# Editing a minibinder against an XRE family regulator

The starting design is a helical minibinder of 67 residues, modelled against an XRE family transcriptional regulator from Pseudomonadota.

Target: MSVLIKTVAEHWEFVSPLVRKPKSEDDYDCLVRAVDELLEITGDDESHPLMSLVDIIGDWIEEWDHTHHPMAQASGEEVLGYMMREHGLTQSDLPGVGTQSVVSEILSGKRKLNLRQIRWLAERFNVPIDVFT

Starting design: MSKNEQIIKAIKQLIKAGKLNKGLLQRIADKFEGPEQIVFLQIIIYEAKEQKNIKAYRIIRDVLKER

The predicted pose of the binder on its target:
Amino acid sequence: MSVLIKTVAEHWEFVSPLVRKPKSEDDYDCLVRAVDELLEITGDDESHPLMSLVDIIGDWIEEWDHTHHPMAQASGEEVLGYMMREHGLTQSDLPGVGTQSVVSEILSGKRKLNLRQIRWLAERFNVPIDVFT
Amino acid sequence: MSKNEQIIKAIKQLIKAGKLNKGLLQRIADKFEGPEQIVFLQIIIYEAKEQKNIKAYRIIRDVLKER
């Protein structure tokens, strides 16, 4: 067993109350408060050693929100329509999605965007891939 | 670049700088109508997630929940 694993095992009891995925709303609330306190420690220092902990807990908070606190969300098709309007694009201007008829079927809901099309759109419009999923 | 694209770009910079606040975001979001408001908020909340900016994520989440 490495020295690192021995050290982690010896100290785990002090961090394990915090370093775990939430299983209740109370756990989630605890994590939210913990992030607030951690960010007070780290201040403006984006390279602070504790920032990796902030990132991990932040991911768990976001996951909990996704599953337990649903929010209004536009479909990938609705996002596509918006982006086309904003960029002045026609249904023939999306080669990474397909032909005009393929784009038309997607916008009408007859066809779903697949992962390849979503990746192309995210790059084309410079937005995170999850915007379309 | 459209005005909406400029707004989104400016908000991406505010997120990166840690300077996004709820009052400002609400006033900006109110300039969008109906489904476009939701798409706008969706774009920037996922940008905050991509940047690993939990503080911005929480602000945007709160504004989106009020819609």
């Amino acid at each position: 067993m490495s020295v690192l694993i021995k050290t982690v095992a010896e100290h785990w009891e002090f961090v394990s109350p915090l370093v775990r995925k939430p299983k209740s709303e109370d756990d989630y609330d605890c994590l939210v408060r913990a992030v607030d306190e951690l960010l007070e420690i780290t201040g403006d220092d984006e390279s602070h050693p504790l920032m990796s902990l902030v990132d991990i807990i932040g991911d768990w908070i976001e996951e909990w929100d996704h599953t337990h606190h649903p929010m209004a969300q536009a479909s990938g098709e609705e996002v596509l329509g918006y982006m086309m309007r904003e960029h002045g694009l026609t249904q023939s201007d999306l080669p990474g999605v397909g032909t005009q008829s393929v784009v038309s079927e997607i916008l009408s809901g007859k066809r779903k965007l697949n992962l390849r099309q979503i990746r192309w759109l995210a790059e084309r419009f410079n937005v995170p891939i999850d915007v379309f999923t | 670049m459209s005005k909406n694209e400029q707004i989104i770009k400016a908000i991406k910079q505010l997120i990166k700088a840690g300077k996004l606040n709820k009052g400002l975001l609400q006033r900006i979001a109110d300039k969008f109508e109906g489904p476009e408001q939701i798409v706008f908020l969706q774009i920037i909340i996922y940008e905050a997630k991509e940047q690993k900016n939990i503080k911005a994520y929480r602000i945007i989440r709160d504004v989106l929940k009020e819609r």

The binder's helix 3 lies against the target's Ala72–Ala74 loop, Val79, Tyr82, Met83 and Pro128–Val131. Helix 4 reaches a second surface, including the target's Val35, Asp36, Asp65 and Met71, while the binder's N-terminus meets the target's Glu86 and His87. All structures and binding outcomes here come from computation, not measurement. Each mutant is compared with its parent, the best design so far.

## Mutant 1

The binder's Gln42 hydrogen-bonds to the target backbone at Ala74 and Val131. With glutamate in place of Gln42, is predicted binding increased, decreased or unchanged?

Greatly decreased, and the parent stays. No reliable pose emerges. Glutamate has glutamine's shape but lacks its hydrogen-bond donor, and probably puts an unpaired charge against the target's backbone.

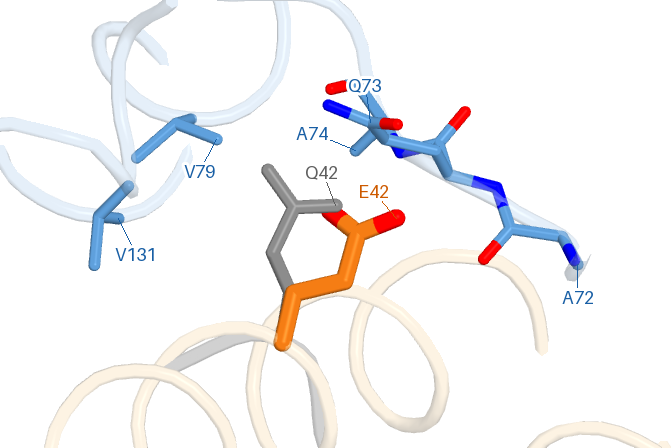
Glutamate (orange) in place of Gln42 (gray), laid onto the parent's pose near the target's Ala74 and Val131 (blue). Each close-up shows one of several predicted models, with close polar atoms joined by dashes; the text goes by what most predictions agree on, which may be fewer bonds.

## Mutant 2

In the binder's opening loop, Ser2 hydrogen-bonds to the target's Glu86. Does threonine in place of Ser2 improve predicted binding?

Yes, it goes up, and this mutant becomes the parent. Threonine keeps the bond and also rests against Glu86, plausibly helped by its extra methyl group. Elsewhere, the binder's Ile43 and Glu50 pick up the target's Val127 and Pro128, respectively.

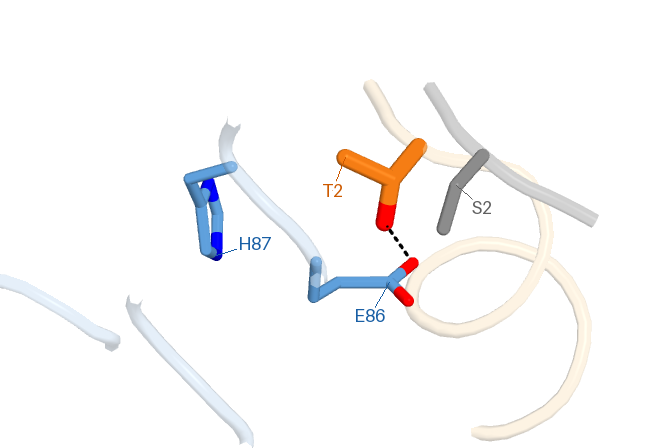
Threonine in place of Ser2, beside the target's Glu86 and His87.

## Mutant 3

The binder's Val39, in helix 3, touches the target's Val79 and Tyr82; its Lys55, in helix 4, touches the target's Leu39. How does predicted affinity change with isoleucine in place of Val39 and arginine in place of Lys55?

It rises, and both edits carry forward. Isoleucine additionally reaches the target's Ala74, perhaps filling this nonpolar patch better. Arginine adds hydrogen bonds to the target backbone at Leu39 and Gly43. Either edit, or both, could be responsible.

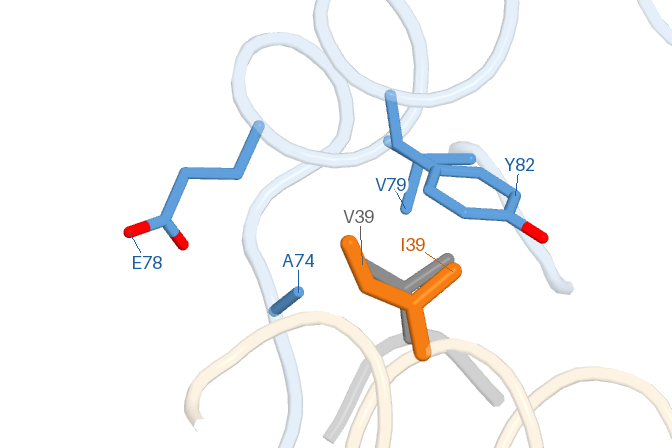
Isoleucine in place of Val39, with the target's Ala74, Val79 and Tyr82.

## Mutant 4

The binder's Gln42 still bonds to the target backbone at Ala74 and Val131. Would a mutant with aspartate in place of Gln42 be expected to bind better or worse?

Far worse, so the edit is dropped. The complex cannot be modelled with confidence. Aspartate likely shares glutamate's problems of charge and a missing donor, and has a shorter reach too.

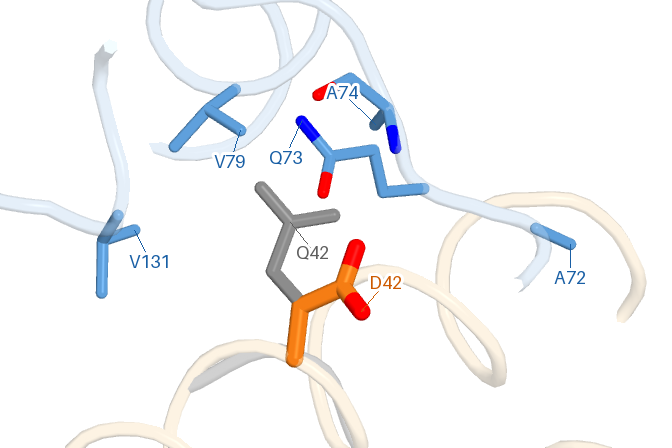
Aspartate in place of Gln42, overlaid on the parent's pose near the target's Ala74 and Val131.

## Mutant 5

Besides its hydrogen bonds, the binder's Gln42 nestles against the target's Gln73 and Ala74. Is phenylalanine in place of Gln42 harmful or helpful to the predicted complex?

Very harmful; the parent stands. The ring touches only Gln73, the backbone bonds vanish, and the binder's Ile38 loses its own contact with Gln73. All three replacements lack glutamine's amide, which appears to be what this site needs.

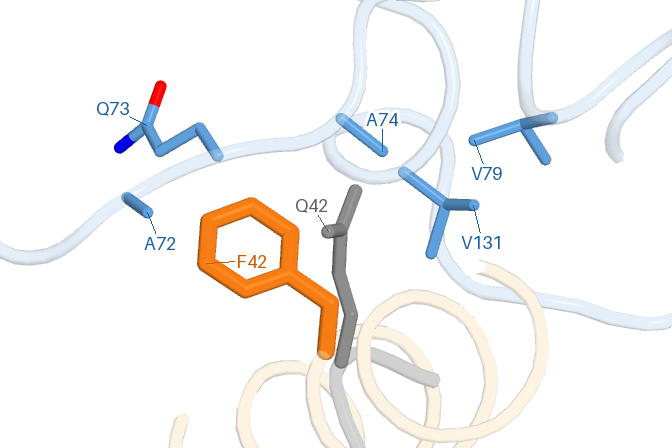
Phenylalanine in place of Gln42, with the target's Gln73, Ala74 and Val131.

## Mutant 6

The binder's Thr2 bonds to the target's Glu86, and its Ile45, in helix 3, grazes the target's Met71. Do serine in place of Thr2 and proline in place of Ile45 increase, decrease or preserve predicted binding?

They decrease it sharply, leaving no trustworthy pose, and neither is kept. Proline is the likelier cause, since it disrupts helices and the starting design docked with serine, but it is not tested alone.

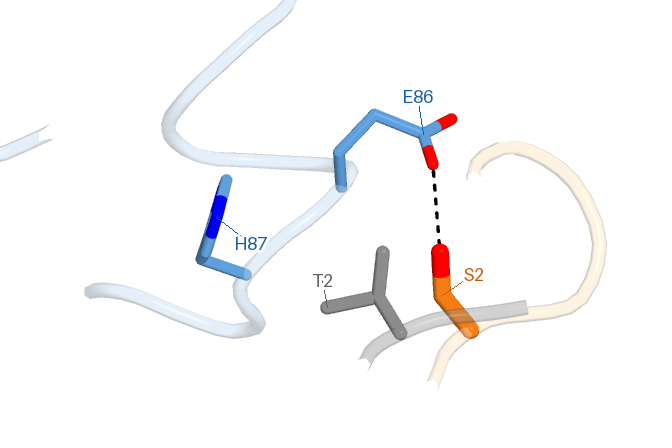
Serine in place of Thr2, by the target's Glu86 and His87.

## Mutant 7

In helix 4, the binder's Arg61 forms a salt bridge with the target's Asp65, hydrogen-bonds to Tyr28 and touches Met71. Does leucine in place of Arg61 improve predicted binding?

No, it stays about the same, and the parent remains. Leucine lies against Asp65 and Met71, and the binder's Ile45 settles onto Met71 as well. Nonpolar contact may offset the lost polar links, or those links may contribute little.

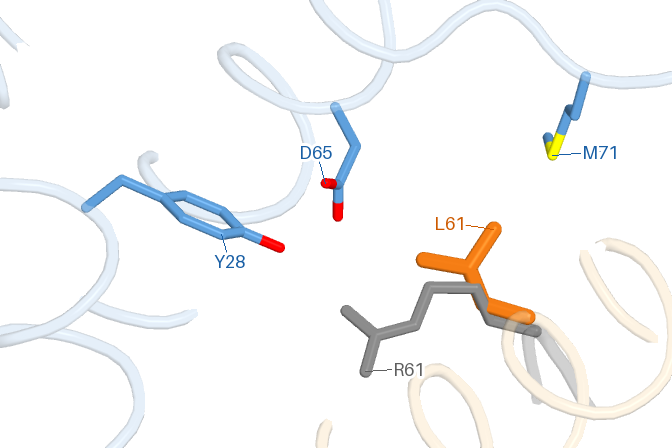
Leucine in place of Arg61, among the target's Tyr28, Asp65 and Met71.

## Mutant 8

The binder's Arg58, also in helix 4, pairs with the target's Asp36. What happens to predicted affinity with isoleucine in place of Arg58?

It holds roughly steady, so arginine stays. Isoleucine only brushes the target's Val32 and Val35. The salt bridge seems dispensable, as do the bonds from the binder's Arg55 to the target backbone, which disappear here and in mutant 7.

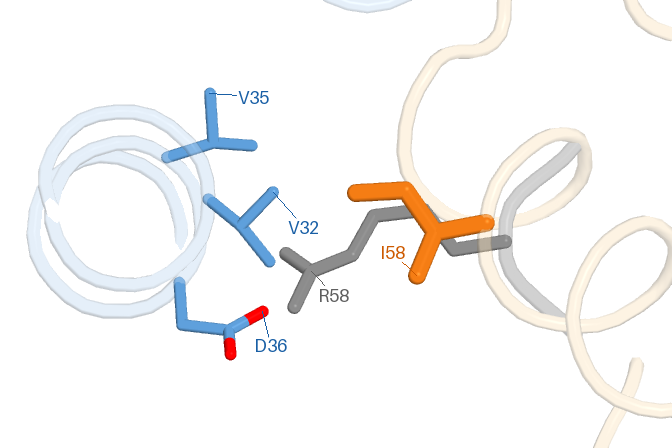
Isoleucine in place of Arg58, near the target's Val32, Val35 and Asp36.

## Mutant 9

The binder's Arg55 engages the target's Leu39 and Gly43, and its Arg58 the target's Asp36. With isoleucine in place of Arg55 and histidine in place of Arg58, should we expect better or worse binding?

Much worse in the prediction, and both edits are discarded. Isoleucine still touches Leu39, while histidine hardly reaches the target. The binder's Lys52 loses its salt bridge to the target's Asp59, and its Ile54 loses the target's Val35. Helix 4 may sit less snugly, but neither edit can be singled out.

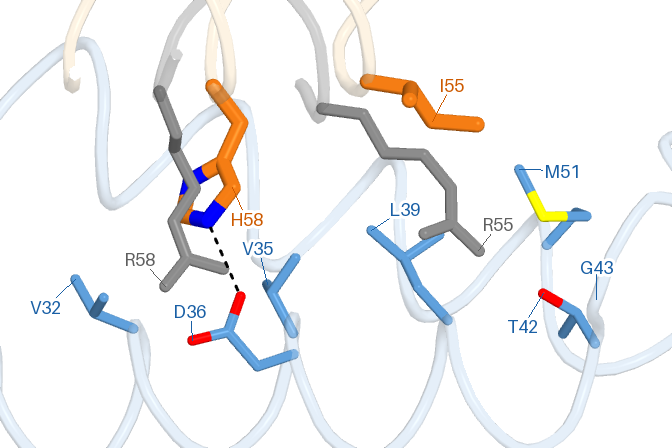
Isoleucine in place of Arg55 and histidine in place of Arg58, with the target's Val32, Asp36, Leu39 and Gly43.

## Mutant 10

The binder's Tyr46, in helix 3, rests on the target's Pro128, Asp130 and Val131. Does glutamate in place of Tyr46 harm or help the predicted complex?

It helps, and this mutant becomes the parent. Glutamate touches the same residues but brings a negative charge close to Asp130, while the binder's Ile43 loses the target's Val127. These contacts do not explain the gain.

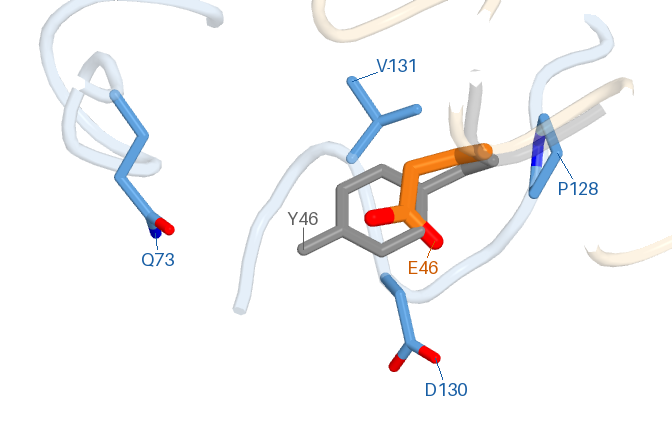
Glutamate in place of Tyr46, with the target's Pro128, Asp130 and Val131.

## Mutant 11

The binder's Glu36, in helix 3, leans on the target's Tyr82. With tyrosine in place of Glu36, is predicted binding increased, decreased or unchanged?

Greatly decreased, with no dependable pose, so glutamate stays. In the starting design it also paired with the target's Arg85. That bridge is absent from the parent, but a negative charge may still suit this neighborhood.

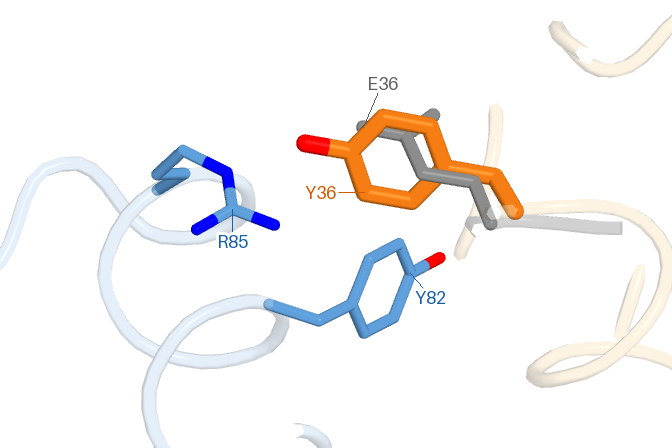
Tyrosine in place of Glu36, laid onto the parent's pose by the target's Tyr82 and Arg85.

## Mutant 12

The binder's Lys16, in helix 1, skims the target's Glu46, while its Arg61 meets the target's Asp65 and Met71. Do glutamate in place of Lys16 and serine in place of Arg61 improve predicted binding?

No, it is about the same, and neither is adopted. The new glutamate makes no lasting target contact, and serine keeps only Met71. The binder's Lys65 takes over the salt bridge to the target's Asp65, which may compensate.

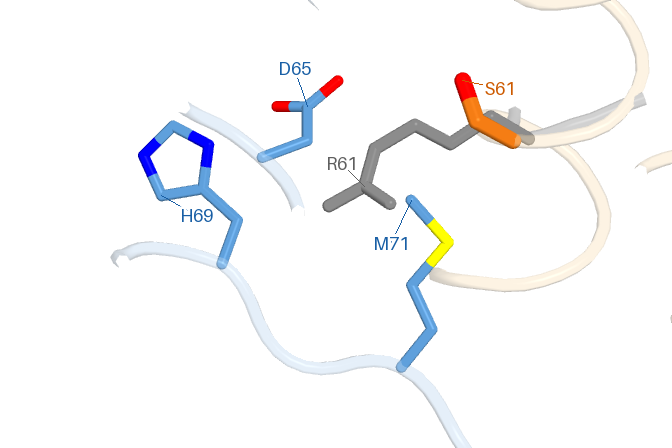
Serine in place of Arg61, near the target's Asp65, His69 and Met71.

## Mutant 13

From helix 1, the binder's Lys12 hydrogen-bonds to the target backbone at Asn126. How does predicted affinity respond to arginine in place of Lys12?

It holds about level, and the parent is kept. Arginine makes the same bond, suggesting that either long, positive donor serves.

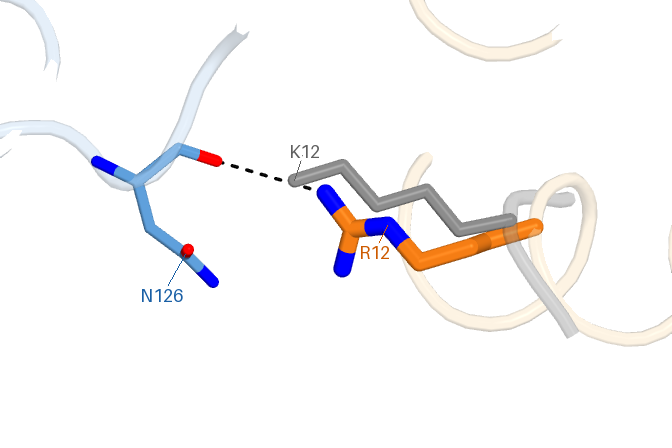
Arginine in place of Lys12, beside the target's Asn126.

## Mutant 14

In helix 3, the binder's Glu36 touches the target's Tyr82, and its Glu50 the target's Pro128. Is a mutant with arginine in place of Glu36 and methionine in place of Glu50 predicted to bind better or worse?

Far worse, and it is set aside. No convincing pose is found. The new arginine could repel the target's Arg85, although methionine's share of the loss is unknown.

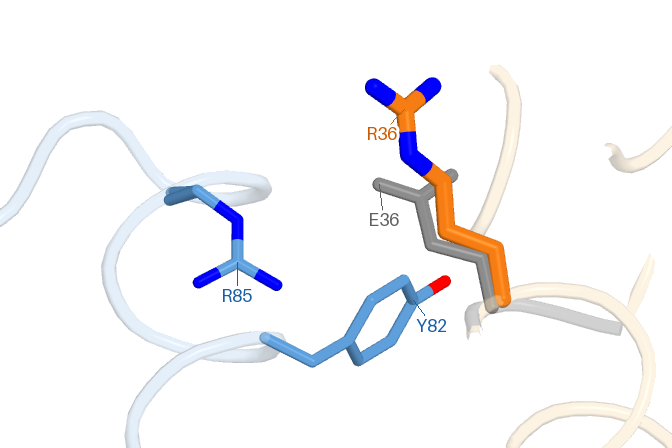
Arginine in place of Glu36, overlaid on the parent's pose near the target's Tyr82 and Arg85.

## Mutant 15

The parent retains Glu36 against the target's Tyr82. Is methionine in place of Glu36 harmful or helpful to the predicted complex?

Very harmful, so the parent stays. The pose again becomes uncertain. Methionine is flexible and similar in size, so the missing carboxylate explains the losses at this position more plausibly than bulk does.

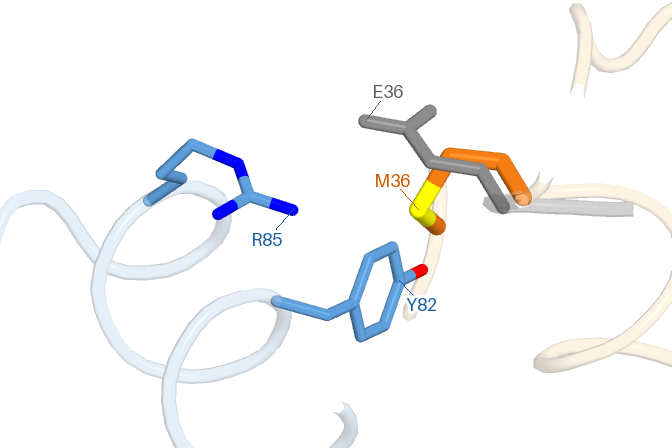
Methionine in place of Glu36, laid onto the parent's pose beside the target's Tyr82 and Arg85.

## Mutant 16

The binder's Asn4, in helix 1, hydrogen-bonds to the target's Glu86 and Tyr82, the ring that the binder's Glu36 touches. Do histidine in place of Asn4 and arginine in place of Glu36 increase, decrease or preserve predicted binding?

They decrease it greatly, and both are dropped. There is no reliable pose to inspect. Every mutant lacking Glu36 has fared this way, so little can be concluded about histidine.

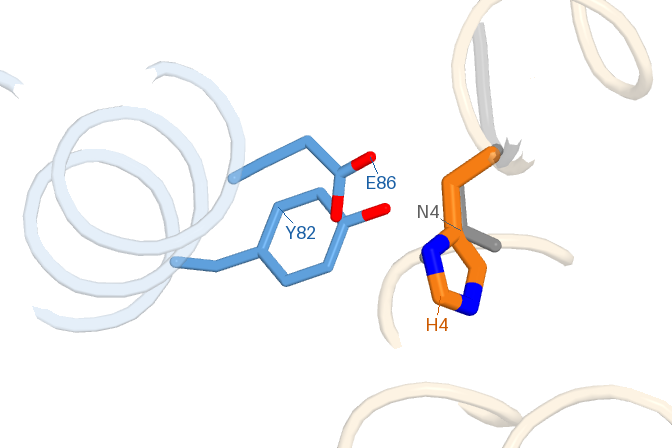
Histidine in place of Asn4, overlaid on the parent's pose by the target's Tyr82 and Glu86.

## Mutant 17

The binder's Ile43, in helix 3, sits against the target's Val131. Does threonine in place of Ile43 improve predicted binding?

No, it is far worse, and isoleucine stays. The binder cannot be placed with confidence. Threonine is smaller and polar, and probably covers this hydrophobic patch poorly.

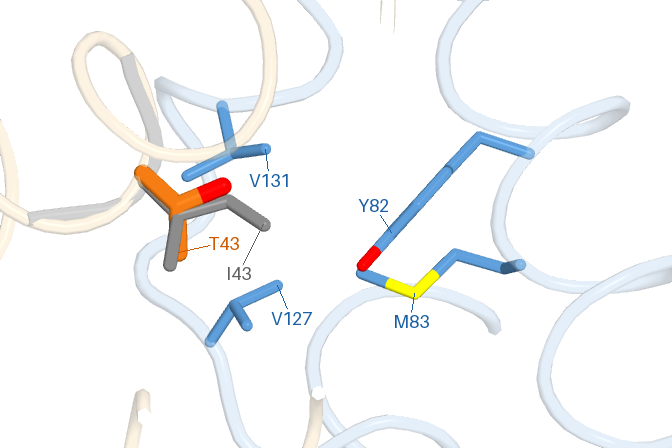
Threonine in place of Ile43, laid onto the parent's pose among the target's Tyr82, Met83, Val127 and Val131.

## What the target wants from a binder

The best design overall is mutant 10, carrying Thr2, Ile39, Arg55 and Glu46. It has a confidently modelled interface and is predicted to bind far better than the starting design.

Final design: MTKNEQIIKAIKQLIKAGKLNKGLLQRIADKFEGPEQIIFLQIIIEEAKEQKNIRAYRIIRDVLKER

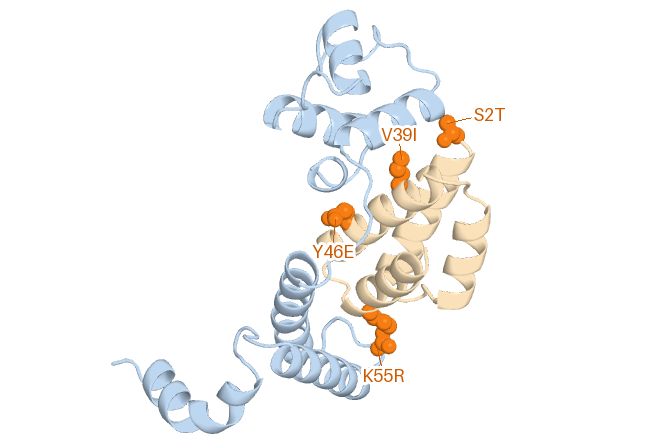
The final complex, with the target pale blue, the binder pale orange and side chains that differ from the start as orange spheres.

The predictions point to the binder's helix 3 as the heart of the interface. They favor Gln42 for bonding to the target backbone, Glu36 by the target's Tyr82, and hydrophobic Ile43 against the target's Val131. They also favor glutamate over tyrosine at binder position 46, for unclear reasons, and threonine over serine at position 2. Ile39 and Arg55 are favored as a pair.

The binder's other helices look more forgiving in places: position 12 accepts lysine or arginine, and the salt bridges from Arg58 and Arg61 can each be given up. The predictions argue against acidic or aromatic side chains at binder position 42, losing the carboxylate at 36, a small polar residue at 43, isoleucine at 55 together with histidine at 58, and probably proline within helix 3.